The binder covers a mixed patch on its target, the head vertex assembly chaperone of a tailed bacteriophage (unclassified Caudoviricetes). At the centre is a greasy stretch of helix, with strand residues on one side and the tail end of the chain on the other. Around that centre sit charged and polar residues, both acidic and basic. The binder is an antibody Fv, and most of its contacts come from the heavy chain.

Everything below, structures and binding effects alike, is computed, and none of it has been measured. Whether any of these designs really binds is unknown.

The target sequence: MNLETFEETIHDQLTRLGGEVVSTVKPETRGYTVKLSVDSDMYDVTKFYTESDVATYSPQLVRAQVTNLYKALCQKVLDRNVGEGVLCLM

The starting binder, heavy chain then light chain: VH: EVQLVESGGGLVQPGGSLRLSCAASGYRFSEYVMHWVRQAPGKGLEWVGYNFRLFGLTNYNEKFKGRFTISSDKSKNTAYLQMNSLRAEDTAVYYCSRGANLTLLDYWGQGTLVTVSS VL: DIQMTQSPSSLSASVGDRVTITCRASQAIGNKLAWYQQKPGKAPKLLIYSASTLFTGVPSRFSGSGSGTDFTLTISSLQPEDFATYYCQEYYTDTATFGQGTKVEIK

In silico complex, binder last:
């Protein structure tokens, strides 16, 4: 994918998931850091994508990776409560 | 101190509608799931459903799908239970309860009574 | 759907008695079981989570055990304030299923 389609795929997947989670895509040396955050950035998760990853990954793969990050973020919020989390089921 | 206060219960005719409110305080509202649980007079606890607003997660006991809607207003730290097409068997005390770890219910309100007279 | 079955439905006991209540899940739920106490006219209170971990402020005479499908709540020496109805609840899935309750009454 080109960078524009990559960013759109991430944003669209978050919209489909229906919550208040937001994304940023930060350029880095030879790649991009994707951050998902919630609650005014109180909680976040990140994943690094190389330029090759962005160029070669399908939209379907990126949607699955975003969904996994979303679940990880949800678990991070839940785990602060009783220390042994039940996975956020989607 | 965690506090949950239900309101909006009362007498309603069959086929009517009612909206219950659950005002929350003493914790960060958005970080926890909010559940509704009901108890008919002399009966056990029956889970109605939950809403976890931050992640767009809502789930219902299948029994109530289509008639009951759970929502929340983050700005008011308040959860809602909209009940439509009410029946006599919906007569119960309705509790809100804070979900820790998705469906573990750690704190409860005192309940509000809904009476559906036939 | 997971079904939760408690036994007995009611019991009579005296102050100082050891009381045991059981809960069975229709499928394995690991340790994702909670116990609640409810007194007449009051909201339920969380007693135990993760099958055996006491919630904040719960007296040490309460204990829980089990994993998988079979779980037990024990009150080692029943006190006057322990006469109540007790519920188990699974929190293994994205639903919450309660047992039917066990009423503990004065003998």
């Amino acid at each position: 994918m080109n960078l524009e389609t990559f960013e759109e795929t991430i944003h669209d997947q978050l919209t489909r998931l229906g919550g208040e989670v937001v994304s940023t895509v930060k350029p880095e040396t030879r790649g991009y850091t994707v951050k998902l955050s919630v609650d005014s950035d109180m909680y976040d998760v990140t994943k690094f994508y190389t330029e090759s990853d962005v160029a070669t990954y399908s939209p379907q793969l990126v949607r699955a990776q975003v969904t996994n990050l979303y679940k990880a973020l949800c678990q991070k919020v839940l785990d602060r409560n009783v220390g042994e989390g039940v996975l956020c089921l989607m | 101190e965690v506090q949950l206060v239900e309101s909006g219960g009362g007498l309603v005719q069959p086929g009517g509608s009612l909206r219950l409110s659950c005002a929350a305080s003493g914790y960060r509202f958005s970080e926890y799931v909010m559940h509704w649980v009901r108890q008919a007079p002399g009966k056990g606890l029956e889970w109605v459903g939950y809403n976890f607003r931050l992640f767009g997660l809502t789930n219902y006991n299948e029994k109530f799908k289509g008639r009951f809607t759970i929502s929340s207003d983050k700005s008011k730290n308040t959860a809602y239970l909209q009940m439509n097409s009410l029946r006599a068997e919906d007569t119960a005390v309705y509790y809100c309860s804070r979900g820790a770890n998705l469906t573990l219910l750690d704190y409860w309100g005192q309940g509000t009574l809904v009476t559906v007279s036939s | 759907d997971i079904q939760m079955t408690q036994s007995p439905s009611s019991l009579s006991a005296s102050v100082g008695d050891r009381v045991t209540i059981t809960c069975r899940a229709s499928q394995a739920i690991g340790n994702k079981l909670a116990w609640y106490q409810q007194k007449p006219g009051k909201a339920p209170k969380l007693l135990i989570y993760s099958a055996s971990t006491l919630f904040t402020g719960v007296p040490s005479r309460f204990s829980g055990s089990g994993s998988g499908t079979d779980f037990t709540l024990t009150i080692s020496s029943l006190q006057p304030e322990d006469f109540a109805t007790y519920y188990c609840q699974e929190y293994y899935t994205d639903t919450a299923t309660f047992g039917q309750g066990t009423k503990v009454e004065i003998k």

Residues are numbered sequentially along each chain, not by an antibody scheme. In the starting model, heavy Phe55 reaches into the greasy centre, touching the target's Val21, Tyr70, Leu73, Cys74 and Val77. Heavy Phe52 sits nearby on Cys74 and Leu78. Heavy Arg53 pairs with the target's Glu20, and heavy Arg28 with its Asp39. The light chain adds Lys32, Tyr49 and Tyr91, which rest on the target's Val82 and Val86.

Each variant below is compared with the running best, which at first is the starting design.

### Heavy chain E31Y

Does the binder bind the target better with E31Y in the first heavy-chain loop? The original Glu31 forms a salt bridge with the target's Arg80 and a hydrogen bond with its Tyr43, but it also sits close to Asp39, which carries the same negative charge.

Yes, the prediction is better binding, and E31Y joins the running best. Tyr31 hydrogen-bonds to Asp39 and makes contact with Asp39, Tyr43, Val77 and Arg80. The salt bridge to Arg80 is gone, though Tyr31's backbone now hydrogen-bonds to that residue. A likely reason is that the mutation removes a negative charge from beside Asp39 and puts a broad aromatic ring in its place.

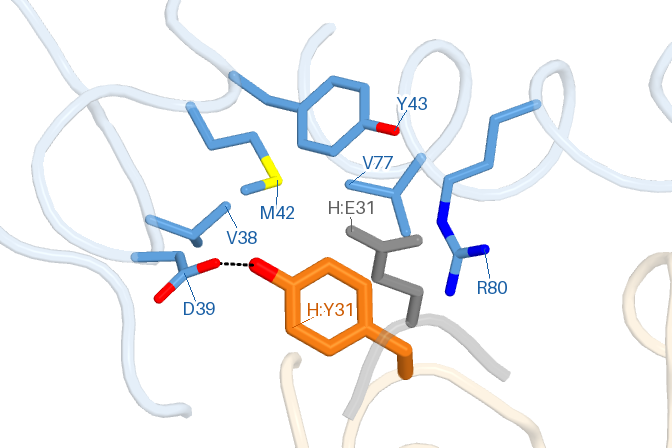
Close-up of heavy E31Y, with the old side chain in gray, the new one in orange, and the target's Val38, Asp39, Met42, Tyr43, Val77 and Arg80 in blue. In every panel, a dashed line is a polar contact in that particular model; the text follows the consensus of the predictions, so the two can differ.

### Heavy chain Y32D

Is it true that Y32D would leave binding to the target unaffected? Tyr32 is the neighbour of the new Tyr31. It lies against the target's Arg80 and Asn81 and hydrogen-bonds to Asn81.

No, binding is predicted to drop, so the running best keeps Tyr32. Asp32 forms a salt bridge with Arg80, but the contacts with Asn81 disappear, including a hydrogen bond from the backbone of heavy Ala100. The new charge pair is evidently not enough to hold the prediction up.

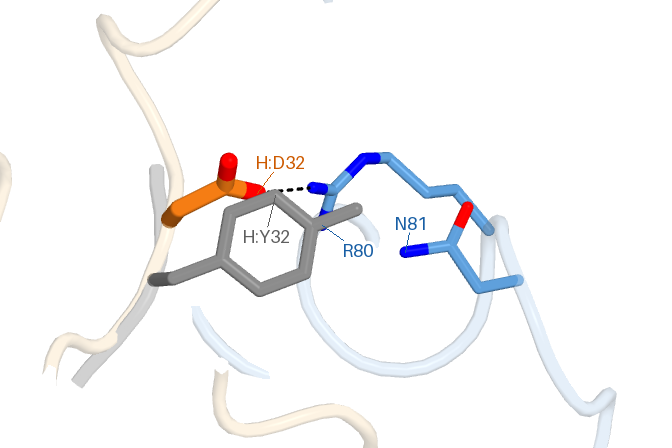
Close-up of heavy Y32D with the target's Arg80 and Asn81.

### Heavy chain Y32E

What happens to binding if we go with Y32E? The residue replaced is the same Tyr32, with its contacts to the target's Arg80 and Asn81. Glutamate carries the same charge as aspartate on a longer side chain.

Binding gets weaker in the model, and the running best stays as it was. Glu32 also pairs with Arg80, and the same contacts with Asn81 are lost. The extra length brings no visible benefit, which suggests that reach is not what the acidic side chain lacks here.

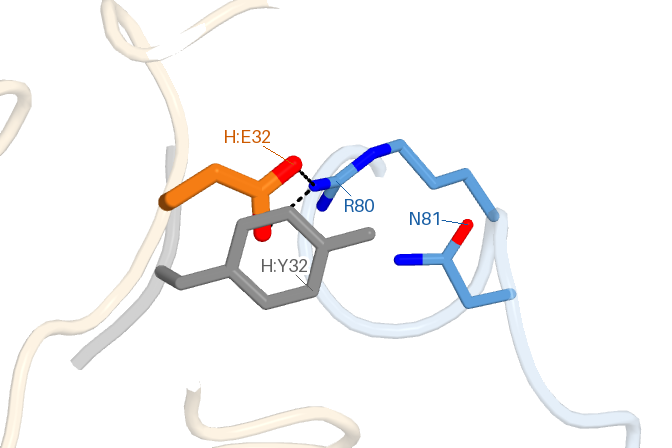
Close-up of heavy Y32E with the target's Arg80 and Asn81.

### Heavy chain N101L

Suppose N101L were present in the third heavy-chain loop. Would this binder become a poorer binder of the target? Asn101 rests against the target's Val86, close to the end of the target chain.

No, it is expected to be about as good as before, and the running best keeps Asn101. Leu101 still covers Val86 and adds contact with Val82, while the backbone hydrogen bond from heavy Ala100 to Asn81 is lost. Leucine is a reasonable partner for two valines, but the gain and the loss may roughly cancel.

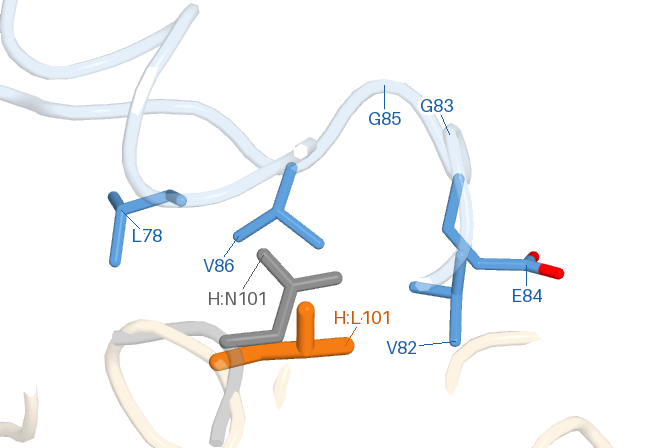
Close-up of heavy N101L with the target's Leu78, Val82, Gly83, Glu84, Gly85 and Val86.

### Heavy chain Y32N

I wonder if you could help me understand the effect of Y32N on how well the binder recognises the target. Tyr32 again gives up its place against Arg80 and Asn81, this time to a side chain close to aspartate in size but without the charge.

Recognition looks essentially the same in the prediction, and the running best does not change. Asn32 makes only marginal contact with Arg80 and Asn81, so the contacts alone would not have suggested this result. Set beside Y32D, it hints that a negative charge is itself unwelcome at this position.

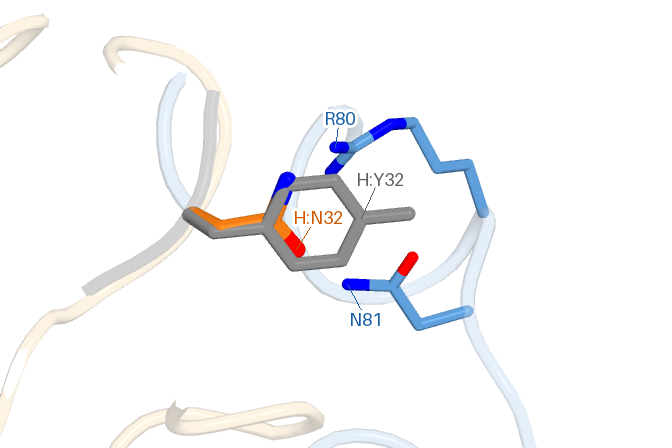
Close-up of heavy Y32N with the target's Arg80 and Asn81.

### Heavy chain R53N

Does the binder bind the target better with R53N? Arg53 is in the second heavy-chain loop, where it forms a salt bridge with the target's Glu20.

No, the variant is predicted to be worse, and Arg53 stays in the running best. Asn53 is left with only slight contact to Glu20. Further away, heavy Leu57 loses its contact with Met90 and light Asp94 its contact with Leu89, while Tyr31 gains a backbone hydrogen bond to Asn81. The likeliest cause is the missing positive charge opposite Glu20, since asparagine is polar but neutral.

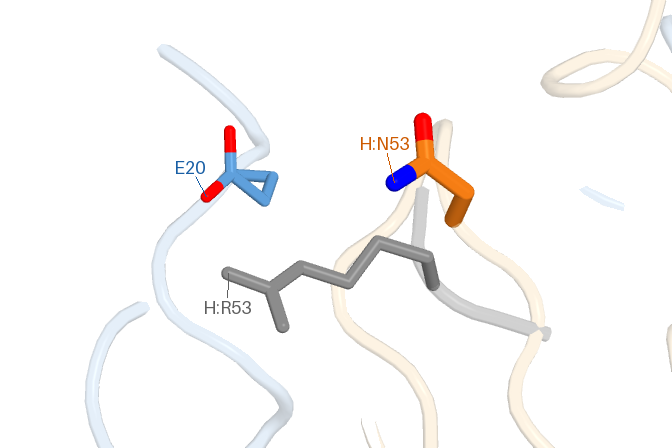
Close-up of heavy R53N with the target's Glu20.

### Heavy chain F55W

Is it true that F55W would leave binding to the target unaffected? Phe55 is the residue at the greasy centre, against Val21, Tyr70, Leu73, Cys74 and Val77, and its backbone hydrogen-bonds to Tyr70.

No, binding would drop, and by a large margin in the prediction. The running best keeps Phe55. Trp55 holds on to most of those neighbours and even hydrogen-bonds to the backbone of Leu87, but it loses Leu73 and the whole binder shifts. Tyr31 moves off Tyr43 and Arg80 towards Asn81 and Val86, and Tyr32 loses its hydrogen bond to Asn81. Tryptophan is probably too large for a site that phenylalanine already fills.

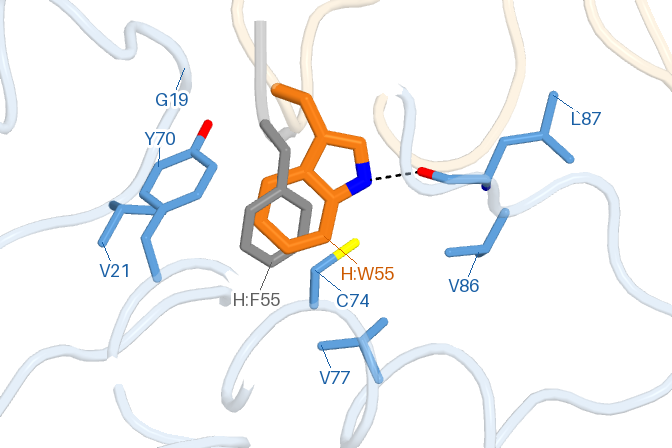
Close-up of heavy F55W with the target's Gly19, Val21, Tyr70, Cys74, Val77, Val86 and Leu87.

### Heavy chain S30N

What happens to binding if we go with S30N? Ser30 sits just before Tyr31 and hydrogen-bonds to the target's Glu20.

Nothing really; the model has it roughly unchanged, and Ser30 stays. Asn30 makes the same hydrogen bond to Glu20. Tyr31 gains a backbone hydrogen bond to Asn81, and heavy Leu54 loses contact with Glu20. One small, neutral, polar side chain has replaced another, so a flat result is unsurprising.

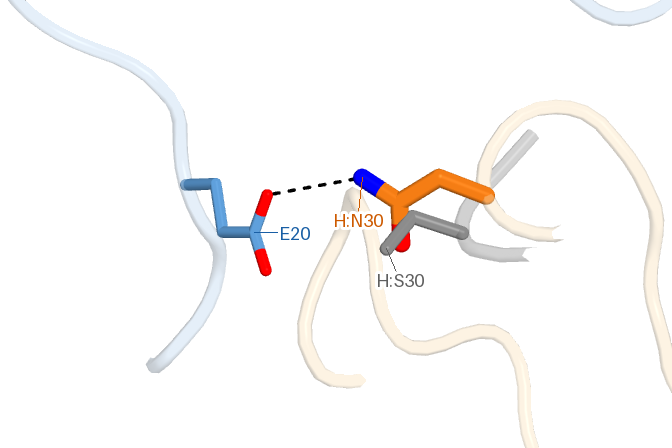
Close-up of heavy S30N with the target's Glu20.

### Heavy chain L54Y

Suppose L54Y were present. Would this binder become a poorer binder of the target? Leu54 lies against the target's Glu20, Val38 and Val77, and its backbone pairs with the backbone of Glu20.

Yes, a much poorer one, according to the prediction, so Leu54 remains in the running best. The backbone pairing survives and Tyr54 still touches Val38, but it trades Val77 and Glu20 for Asp39. The bulkier, more polar side chain seems a bad match for a spot that suits a compact, greasy one.

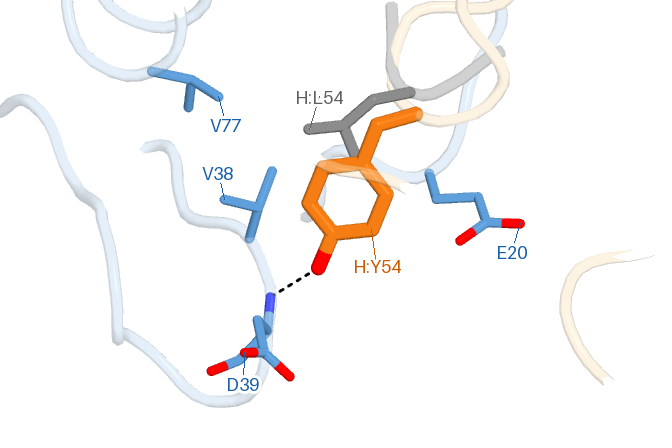
Close-up of heavy L54Y with the target's Glu20, Val38, Asp39 and Val77.

### Heavy chain Y32T

I wonder if you could help me understand the effect of Y32T on how well the binder recognises the target. Here Tyr32, with its contacts to Arg80 and Asn81, gives way to a small side chain that is neutral, like asparagine.

Recognition suffers badly in the prediction, and Tyr32 stays. Thr32 touches Val82 instead of its old partners. Around it, Tyr31 swaps Arg80 for Asn81, and Leu54 loses Glu20 and Val77. Charge cannot be the explanation this time, and the contacts don't show why threonine fares so much worse than asparagine.

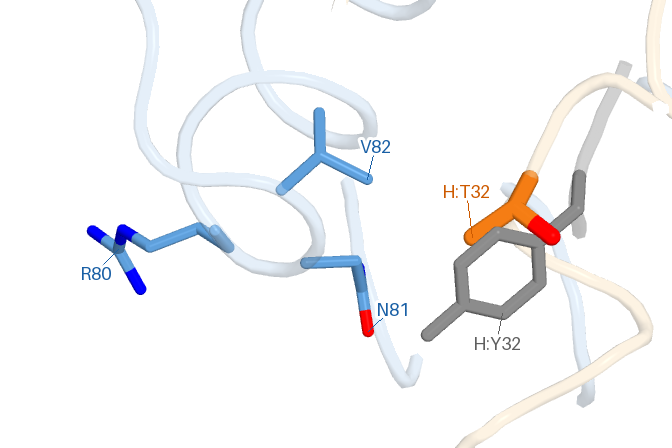
Close-up of heavy Y32T with the target's Arg80, Asn81 and Val82.

### Heavy chain L104Y

Does the binder bind the target better with L104Y? Leu104 is in the third heavy-chain loop, and in the running best it makes only slight contact with the target's Val82.

No, it is predicted to bind worse, and Leu104 is kept. Tyr104 touches Val82 just as lightly, so its own contacts explain nothing. The losses are elsewhere: Tyr31 from Arg80, Tyr32's hydrogen bond to Asn81, and Phe52 from Cys74. The larger side chain may be disturbing its surroundings, though that is only a guess.

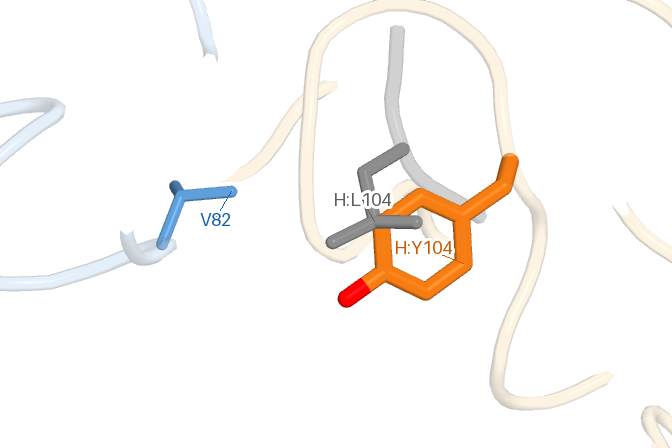
Close-up of heavy L104Y with the target's Val82.

### Heavy chain S30R

Is it true that S30R would leave binding to the target unaffected? Ser30, as before, offers a single hydrogen bond to Glu20.

No, binding would rise, the model says, and S30R joins E31Y in the running best. Arg30 forms salt bridges with both Glu20 and Asp39. There is a cost, as heavy Arg28 loses its own salt bridge with Asp39, Tyr31 its contact with Arg80, and Leu54 its contact with Glu20. The likely reason for the gain is a positive charge facing two acids, something neither serine nor asparagine can supply.

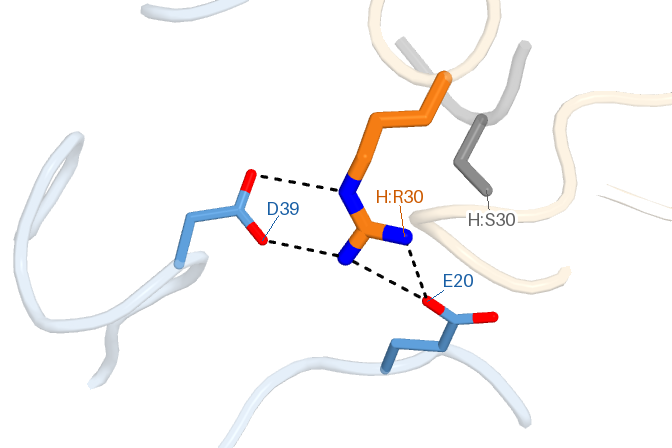
Close-up of heavy S30R with the target's Glu20 and Asp39.

### Heavy chain G56R

What happens to binding if we go with G56R? Gly56, next to Phe55, has no side chain and makes only slight contact with the target's Leu17, Gly18, Gly19 and Tyr70.

Nothing really; it is predicted to be roughly unchanged, and the running best keeps Gly56. Arg56 settles against Gly18, and heavy Leu102 gains contact with Leu78. Arg56 finds no acidic partner, which may be why its charge adds so little.

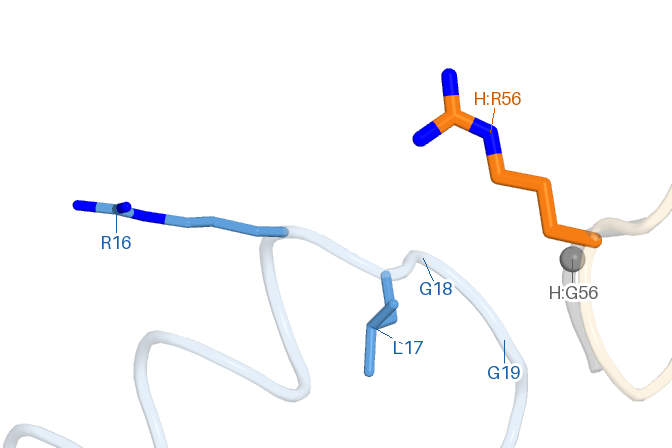
Close-up of heavy G56R with the target's Arg16, Leu17, Gly18 and Gly19.

### Heavy chain Y31S

Suppose Y31S were present. Would this binder become a poorer binder of the target? Tyr31 now hydrogen-bonds to Asp39, touches Asp39, Tyr43 and Val77, and makes a backbone hydrogen bond to Asn81.

Yes, a poorer one is expected, and Tyr31 stays. Ser31 keeps the hydrogen bond to Asp39 but none of the other contacts. Nearby, Arg30 loses its salt bridge with Glu20, while Arg28 recovers its own with Asp39. Serine is neutral too, so the loss suggests that the aromatic ring matters here, and not just the absence of a negative charge.

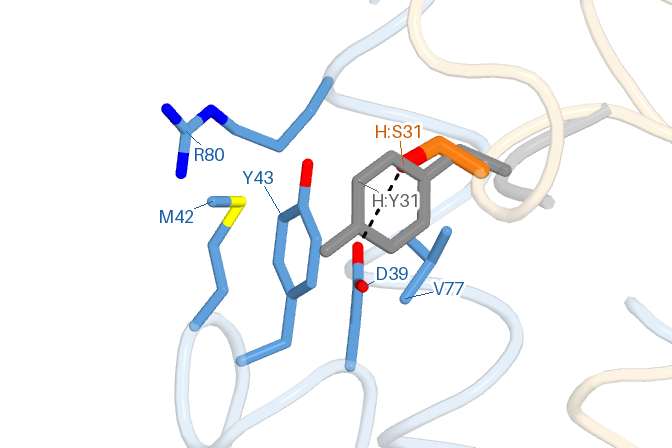
Close-up of heavy Y31S with the target's Asp39, Met42, Tyr43, Val77 and Arg80.

### Heavy chain G56V

I wonder if you could help me understand the effect of G56V on how well the binder recognises the target. Gly56 and its slight contacts with Leu17, Gly18, Gly19 and Tyr70 are replaced by a branched, greasy side chain.

Recognition suffers in the prediction, so Gly56 remains. Val56 rests on Gly18, and Leu102 gains Leu78, exactly the changes seen with G56R. The contacts therefore can't explain why valine does worse than arginine.

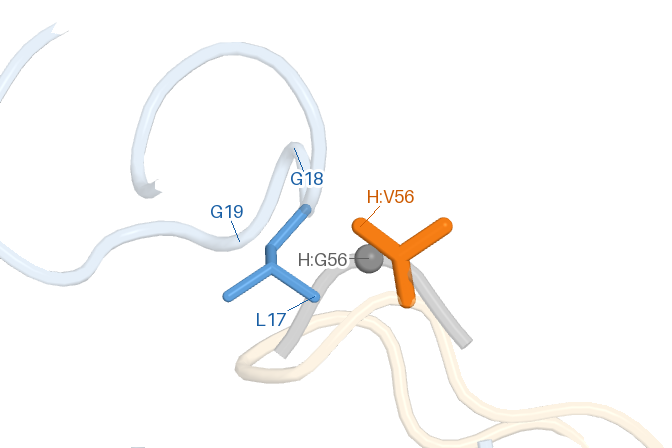
Close-up of heavy G56V with the target's Leu17, Gly18 and Gly19.

### What this target wants from a binder

The overall best is the running best as it now stands, the starting design plus S30R/E31Y. It is predicted to bind far better than the start.

The final binder, heavy chain then light chain: VH: EVQLVESGGGLVQPGGSLRLSCAASGYRFRYYVMHWVRQAPGKGLEWVGYNFRLFGLTNYNEKFKGRFTISSDKSKNTAYLQMNSLRAEDTAVYYCSRGANLTLLDYWGQGTLVTVSS VL: DIQMTQSPSSLSASVGDRVTITCRASQAIGNKLAWYQQKPGKAPKLLIYSASTLFTGVPSRFSGSGSGTDFTLTISSLQPEDFATYYCQEYYTDTATFGQGTKVEIK

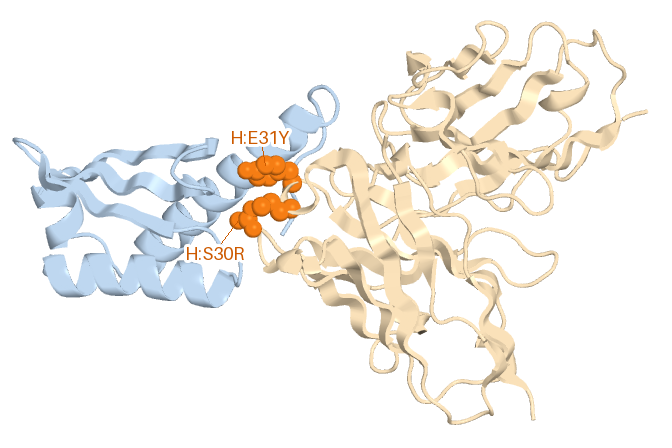
The whole final complex, with the target in pale blue, the binder in pale orange, and the side chains that differ from the start as orange spheres.

The predictions favor a heavy chain that does two jobs at once. The first is to answer the target's acids, Glu20 and Asp39. Position 53 wants a positive charge, and position 30 gains from one, while a neutral side chain at 30 merely holds level. Charge needs a partner, though: arginine at position 56 meets no acid and changes little.

The second job is to fill the greasy centre with side chains of the right size. Phenylalanine suits position 55 and leucine suits position 54, and the larger aromatics tried there are predicted to cost a great deal. Position 31 favors tyrosine over both glutamate and serine, which points to an aromatic ring beside Asp39, Tyr43 and Val77.

Position 32 is harder to read. Tyrosine and asparagine come out level, the two acids are worse and threonine is far worse, so the safe advice is to avoid those three. At position 101, asparagine and leucine look interchangeable. Leucine is preferred to tyrosine at 104, and glycine or arginine to valine at 56, for reasons the contacts leave open. The light-chain contacts with Val82, Val86 and Leu89 were never varied, so their importance remains untested.